The target is tropinone reductase I from flowering plants (Mesangiospermae), and the sequence used here may cover just one domain. The site spans helices, strands and a connecting loop.

Target sequence: MADSSASNLSQRWSLKGMTALVTGASKGIGHAIVEELAGLGATIHICARNKDDIATCLKNWEAKGYQVTGSVCDVSVPAEREELMKTVSSVFGGKLNILVS

Starting nanobody: EVQLVESGGGLVQPGGSLRLSCAASGFTFSDYMMSWVRQAPGKGLEWIGRIYTSGSTNYNPSLKSLVTISRDNSKNTLYLQMNSLRAEDTATYYCARYRLTFDEESRYFYYAMDYWGQGTTVTVSS

Predicted structure:
Amino acid sequence: MADSSASNLSQRWSLKGMTALVTGASKGIGHAIVEELAGLGATIHICARNKDDIATCLKNWEAKGYQVTGSVCDVSVPAEREELMKTVSSVFGGKLNILVS
Amino acid sequence: EVQLVESGGGLVQPGGSLRLSCAASGFTFSDYMMSWVRQAPGKGLEWIGRIYTSGSTNYNPSLKSLVTISRDNSKNTLYLQMNSLRAEDTATYYCARYRLTFDEESRYFYYAMDYWGQGTTVTVSS
């Protein structure tokens, strides 16, 4: 029964209150980074090109109690990046602490 | 047909405790994040908190010390435990279900409450 010890350590090394945007996060390294950051308490917005992949990830992360939102975005397209950043600003109240590309 | 039916409301004295229940049917309860919301007489809706499918919770900071949300997936039931009740906690209490929604204009996902119960009334009075 290590919940008390894990809780104390989690409070010392917590990302609670931090916000992050992780691009390409529906698969691979981006997905793993979301798991790590959200597990430490960060609030995360992701983007990826495939709508259904995003929906699947968001449902799986909701099941774990992670605070994650997501946009469909091709980051190679400037107009889509601009729209993504407007959404991120709105979702995070203008505060973005961490950006992972 | 999705149905949410709240129960357990009634008259309680200040300082008392009360547990509300929300019986869910017509959907796979264990797959959905759920929420409690209340409305005091003559006031707007006040969000109490949510519970994830994992059982993890997130609360309205102003109510955090007063409430505990829990769920029993084997009974398809959502609970709200309220302690140290005050007259200002007099309200109709609703449970609600979340649904993952996609905003076609902004191209992003969010959770919205799509079904609500009829509510159960709690009156805190000496």

Numbering runs sequentially along each chain and follows no antibody scheme. The binder's CDR3 supplies most of the starting interface. Its L100, F102 and F109 lie against the target helix running from K51 to K59, and its E104 forms a salt bridge with K51. The backbones of binder R107 and F109 hydrogen-bond to those of target strand residues V72 and G70, while binder M33, Y52 and Y111 surround target E62. All structures and outcomes are model predictions, so experiments could show different effects on binding.

## Mutant 1: Y52F

Y52F, in CDR2, leaves the ranking about the same. With or without its hydroxyl, the ring rests on target E62 and G65. Binder R107 gains a salt bridge to target E80, with no evident benefit. The starting design stays.

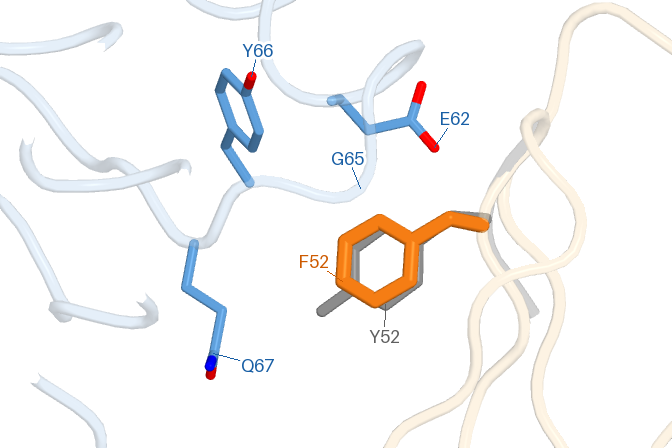
Y52F beside target E62, G65, Y66 and Q67, with the old side chain gray, the new one orange and target residues blue. Only one of the repeated predictions is pictured each time, with dashes for its possible hydrogen bonds; the text goes by what most predictions agree on, which may be fewer bonds.

## Mutant 2: Y111W

Y111W, in CDR3, outperforms the starting design in silico. Both rings lie against target E62, so the local contacts do not explain the gain. The new contacts belong to binder Y108, which now reaches target H45 and V91, perhaps because the loop settles differently. The change is carried forward.

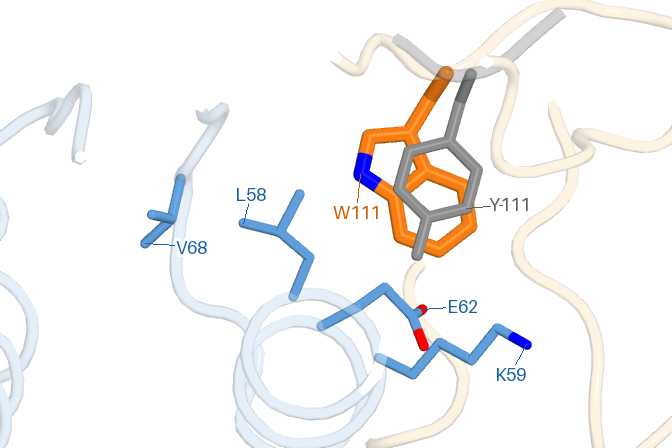
Y111W with target L58, K59, E62 and V68.

## Mutant 3: F102S

The predicted effect of F102S, in CDR3, is strongly negative. Phenylalanine spans target K51 on the helix and V72 on the strand, and with serine the binder cannot be placed reliably. A small polar group probably cannot cover the valine and the lysine's hydrocarbon stem. F102 stays.

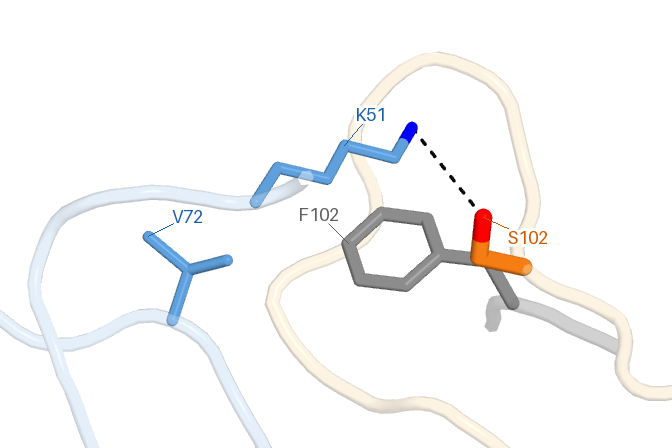
F102S with target K51 and V72.

## Mutant 4: F109N

F109N, also in CDR3, ranks far lower than the best design so far. The original ring sits among target K51, I54, A55 and L58, a largely hydrophobic helix face. The mutant yields no trustworthy complex to inspect, but burying a polar amide there is likely to be costly. The change is dropped.

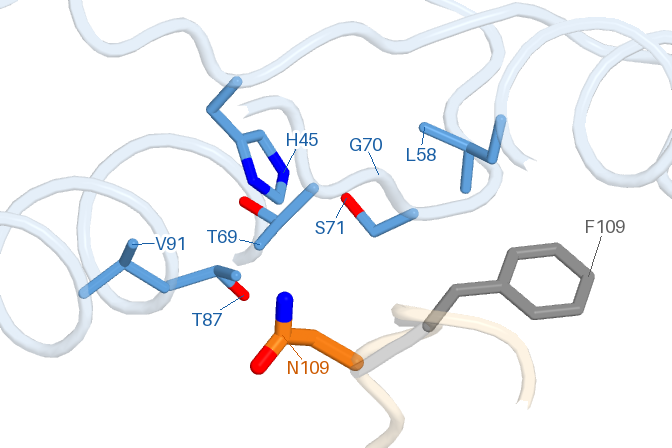
F109N with target residues including L58, T69, G70 and S71.

## Mutant 5: F109L

With F109L, the modelled interaction gets weaker. Leucine keeps target I54 and L58 and the backbone hydrogen bond to G70, but no longer reaches K51 or A55. Binder E104 also loses its salt bridge to K51, and new contacts from binder R107, Y108 and W111 do not compensate. Hydrophobicity without enough reach seems insufficient, and F109 stays.

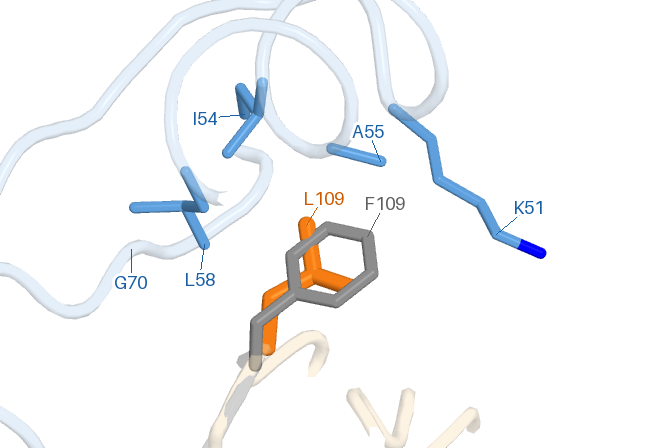
F109L with target K51, I54, A55, L58 and G70.

## Mutant 6: S54N

S54N, in CDR2, ranks higher than the best design so far. Serine only grazes target A63, K64 and G65, where the helix ends. Asparagine settles against A63 and K64 and hydrogen-bonds to the K64 backbone. Helix ends often expose carbonyl oxygens, which would suit a longer side chain that donates hydrogen bonds. S54N is kept alongside Y111W.

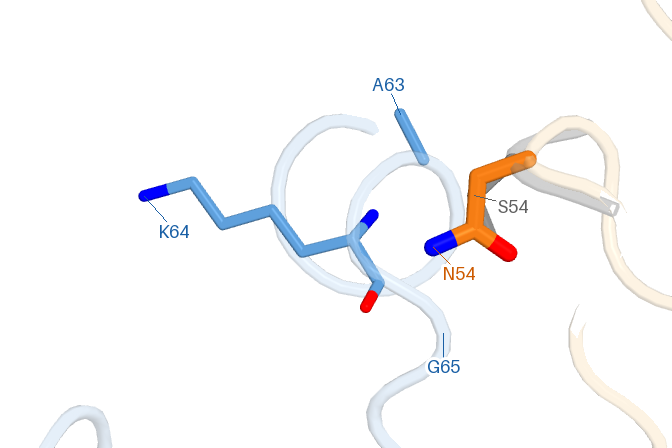
S54N with target A63, K64 and G65.

## Mutant 7: F102Y

F102Y makes no clear difference in silico. Tyrosine covers target K51 and V72 as phenylalanine does, and binder R107 picks up a salt bridge to target E80. Taken with the serine result, this suggests that the ring matters and an added hydroxyl is merely tolerated. F102 is retained.

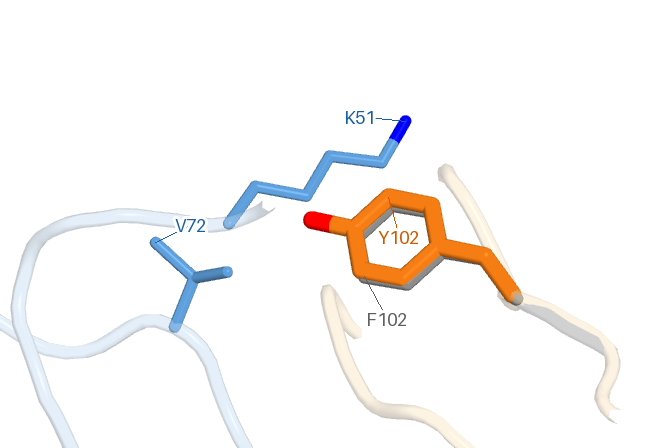
F102Y with target K51 and V72.

## Mutant 8: N54D

N54D makes the modelled interaction much weaker. Aspartate loses the hydrogen bond to the target K64 backbone and only brushes the helix end. It resembles asparagine in size but cannot donate that bond, and nearby carbonyls probably repel its charge. Binder T53 also loses a hydrogen bond to target E62. A like-charge pairing of binder framework K64 with target K16 disappears, without rescuing the mutant. N54 stays.

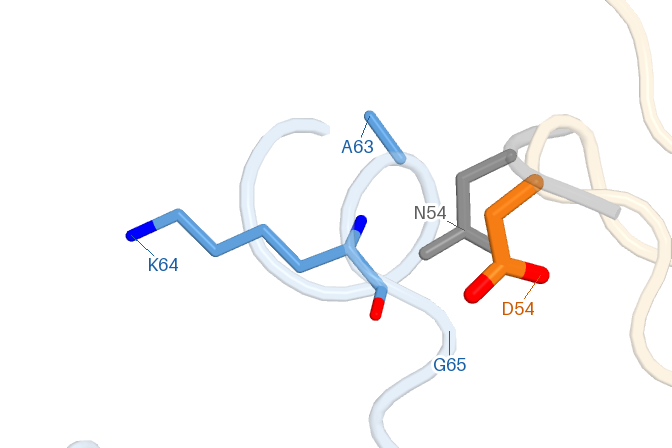
N54D with target A63, K64 and G65.

## Mutant 9: F109P

F109P underperforms in silico by a wide margin, and no dependable binding arrangement emerges. Proline removes the aromatic ring from the target helix, restricts the backbone and has no amide hydrogen to offer target G70. Any of these could contribute. The change is discarded.

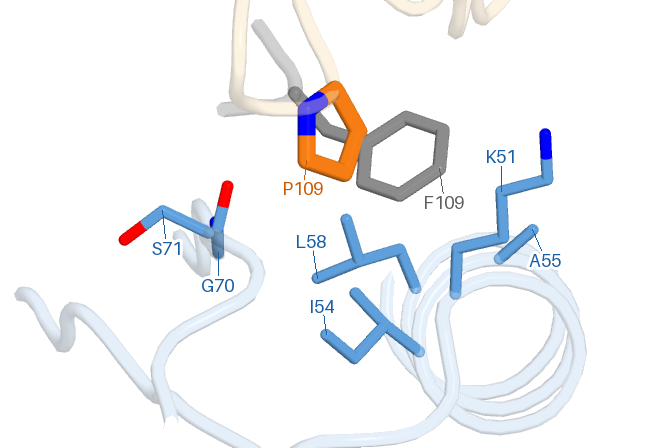
F109P with target K51, I54, A55, L58, G70 and S71.

## Mutant 10: F109M

F109M ranks about level with the best design so far. Methionine preserves the contacts with target K51, I54, A55 and L58 and the backbone bond to G70, while neighbouring CDR3 contacts shift. Its long, flexible chain reaches where leucine does not, suggesting that nonpolar coverage matters more than aromaticity. With no gain, F109 remains.

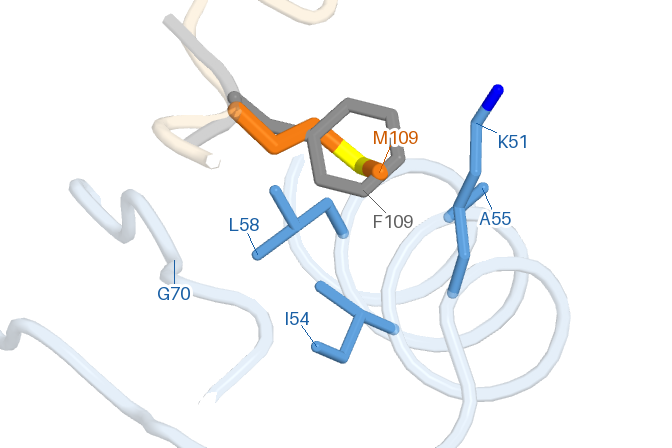
F109M with target K51, I54, A55, L58 and G70.

## Mutant 11: W111N

The predicted effect of W111N is neutral. In the best design so far, tryptophan lies on target E62 and also hydrogen-bonds to the V68 backbone. Asparagine instead hydrogen-bonds to E62, while binder T53 loses its bonds to that residue and binder L100 leaves target A55. The new bond may offset those losses, so bulk alone does not explain this position. W111 stays.

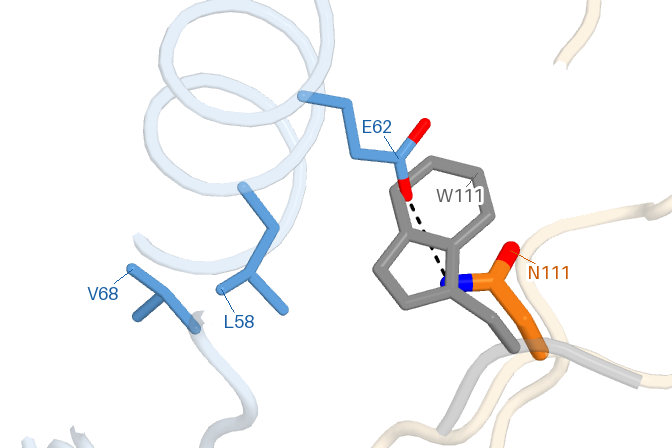
W111N with target L58, E62 and V68.

## Mutant 12: S56G

S56G, in CDR2, ranks lower. Serine makes only a glancing contact with target G65, and glycine makes no consistent contact, so the interface offers little explanation. Glycine's flexibility may loosen the turn carrying binder N54. S56 is kept.

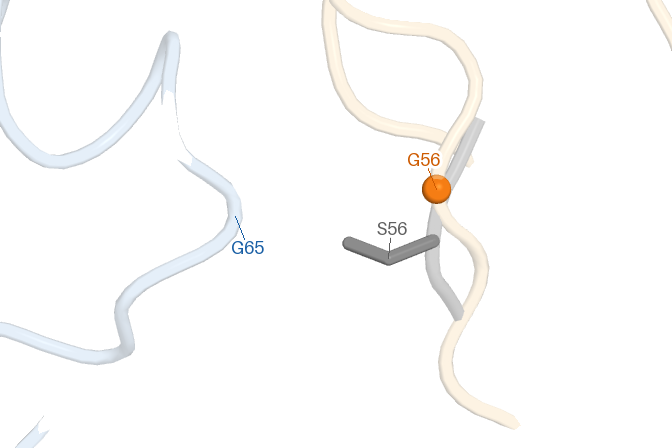
S56G with target G65.

## Mutant 13: T53L

For T53L, in CDR2, the predicted effect is negative. Threonine hydrogen-bonds to target E62 through both backbone and side chain. Leucine touches E62 and A63 but makes neither bond, and binder Y108 loses target V91. A small hydroxyl-bearing residue probably suits the carboxylate better, and unlike W111N, this change supplies no replacement bond. T53 stays.

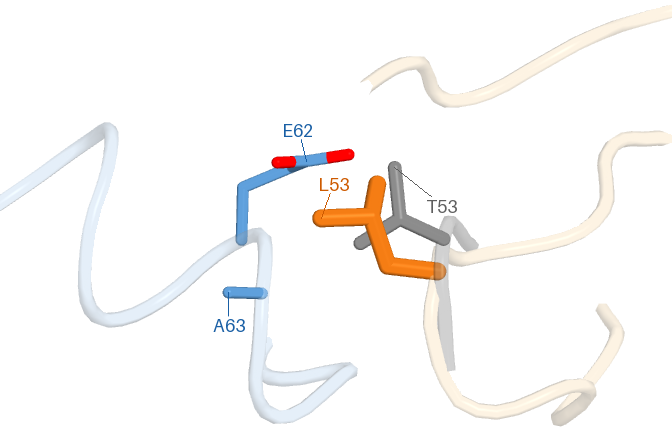
T53L with target E62 and A63.

## Mutant 14: Y108H

With Y108H, in CDR3, the modelled interaction is essentially unchanged. The smaller ring keeps target S71 and T87 but gives up H45 and V91. Those outer contacts appear dispensable, which also casts doubt on them as the reason for the Y111W gain. Y108 remains.

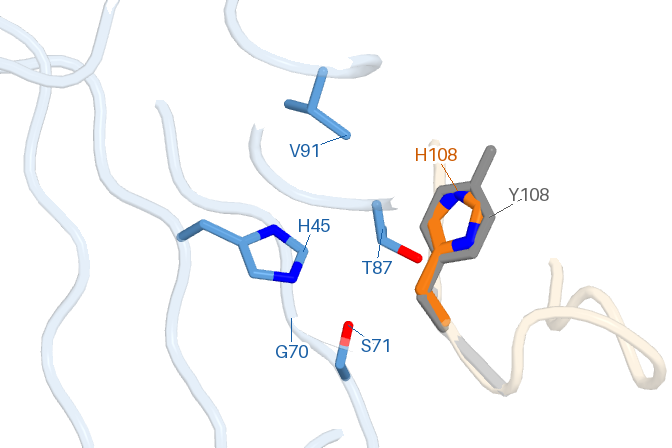
Y108H with target H45, G70, S71, T87 and V91.

## Mutant 15: Y52L

Y52L underperforms the best design so far in silico. Leucine still meets target E62 and G65, but among several shifts elsewhere, binder N54 loses its hydrogen bond to the target K64 backbone. A flat ring at 52 may position CDR2 for that bond better than a branched chain does. The change is dropped.

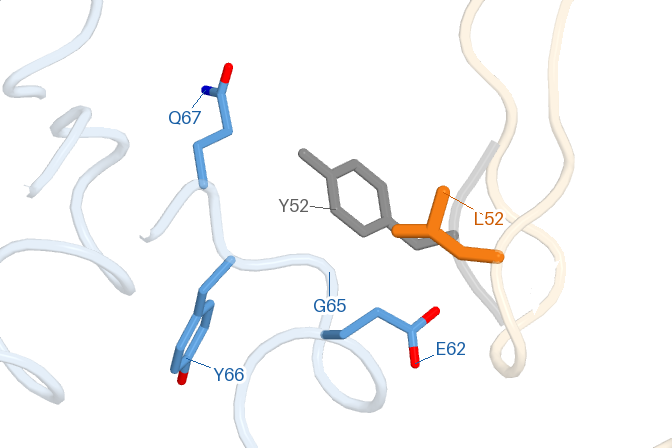
Y52L with target E62, G65, Y66 and Q67.

## Mutant 16: Y110K

Y110K, in CDR3, hardly moves the ranking. Both side chains only skim target T69, which may be why such different chemistry is tolerated. Binder W111 adds a contact with target K59, to no clear advantage. Y110 stays.

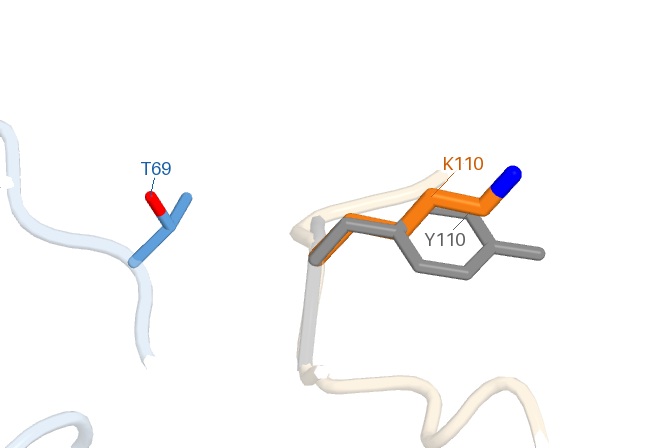
Y110K with target T69.

## Mutant 17: Y52F

Y52F, now made alongside S54N and Y111W, strengthens the modelled interaction. Phenylalanine keeps target E62 and G65 and adds Y66, while binder R50 gains a hydrogen bond to target Q67. The same change is neutral in the starting design, so its value depends on the background. Losing the hydroxyl may now let CDR2 sit closer to the target loop. The change is carried forward.

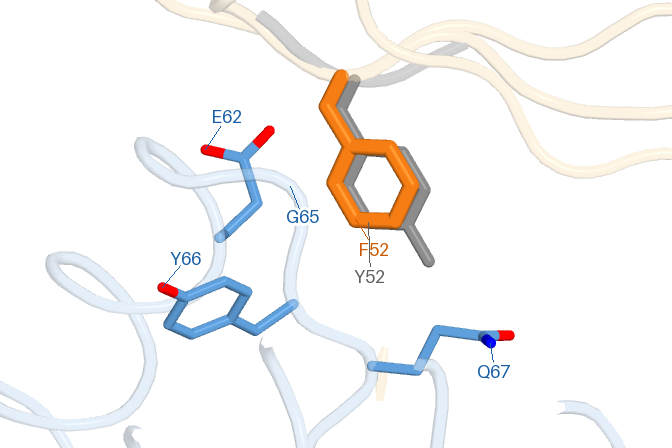
Y52F with target E62, G65, Y66 and Q67.

## Mutant 18: F102Y

F102Y, repeated with F52 in place, ranks about the same as the best design so far. Either ring contacts target K51 and V72, and the hydroxyl finds no new partner. F102 is retained.

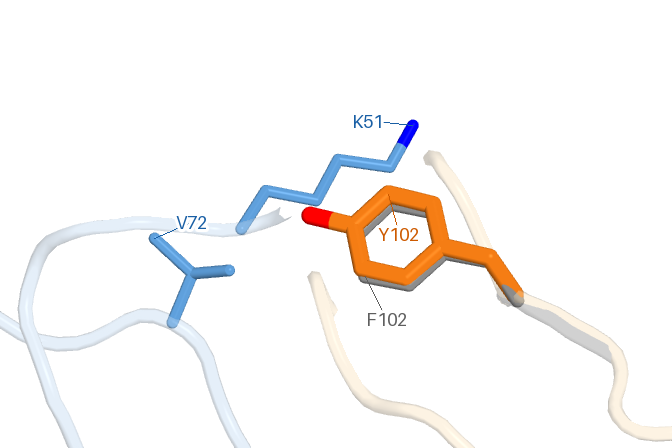
F102Y beside target K51 and V72.

## The resulting design

The best design overall is mutant 17, which carries Y52F, S54N and Y111W. It ranks far higher than the start, and its interface is predicted with confidence.

Final sequence: EVQLVESGGGLVQPGGSLRLSCAASGFTFSDYMMSWVRQAPGKGLEWIGRIFTNGSTNYNPSLKSLVTISRDNSKNTLYLQMNSLRAEDTATYYCARYRLTFDEESRYFYWAMDYWGQGTTVTVSS

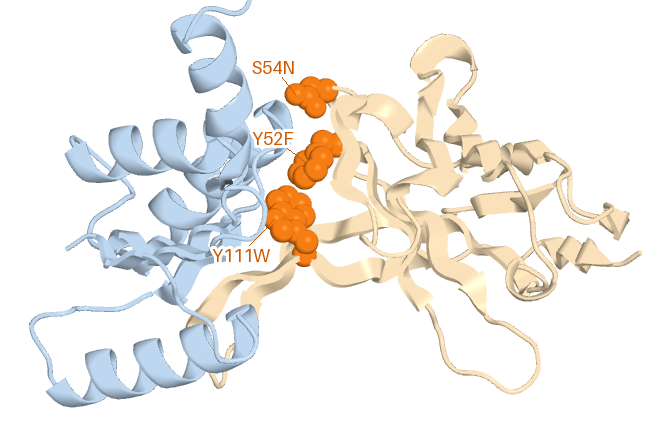
The whole final complex, with the target pale blue, the binder pale orange and the side chains changed by Y52F, S54N and Y111W as orange spheres.

## What this target wants

In CDR3, the predictions favor broad nonpolar coverage of the target helix from K51 to L58, together with backbone pairing to target G70 and V72. Binder position 109 does best with phenylalanine or methionine, less well with leucine and far worse with asparagine or proline. Position 102 accepts phenylalanine or tyrosine, whereas serine is very costly. Binder L100, E104 and R107 also contact this region, but their preferences are untested.

In CDR2, the predictions favor a close fit and hydrogen bonds around target E62 and the helix end. That means an aromatic ring at binder 52, preferably phenylalanine once N54 and W111 are present, with threonine at 53 and asparagine at 54. The changes to avoid are leucine at 52 or 53, glycine at 56 and especially aspartate at 54.

The other tested binder positions allow more freedom in silico. Tryptophan at 111 ranks above tyrosine, though asparagine matches it in a later background, and histidine at 108 or lysine at 110 carries no clear predicted cost.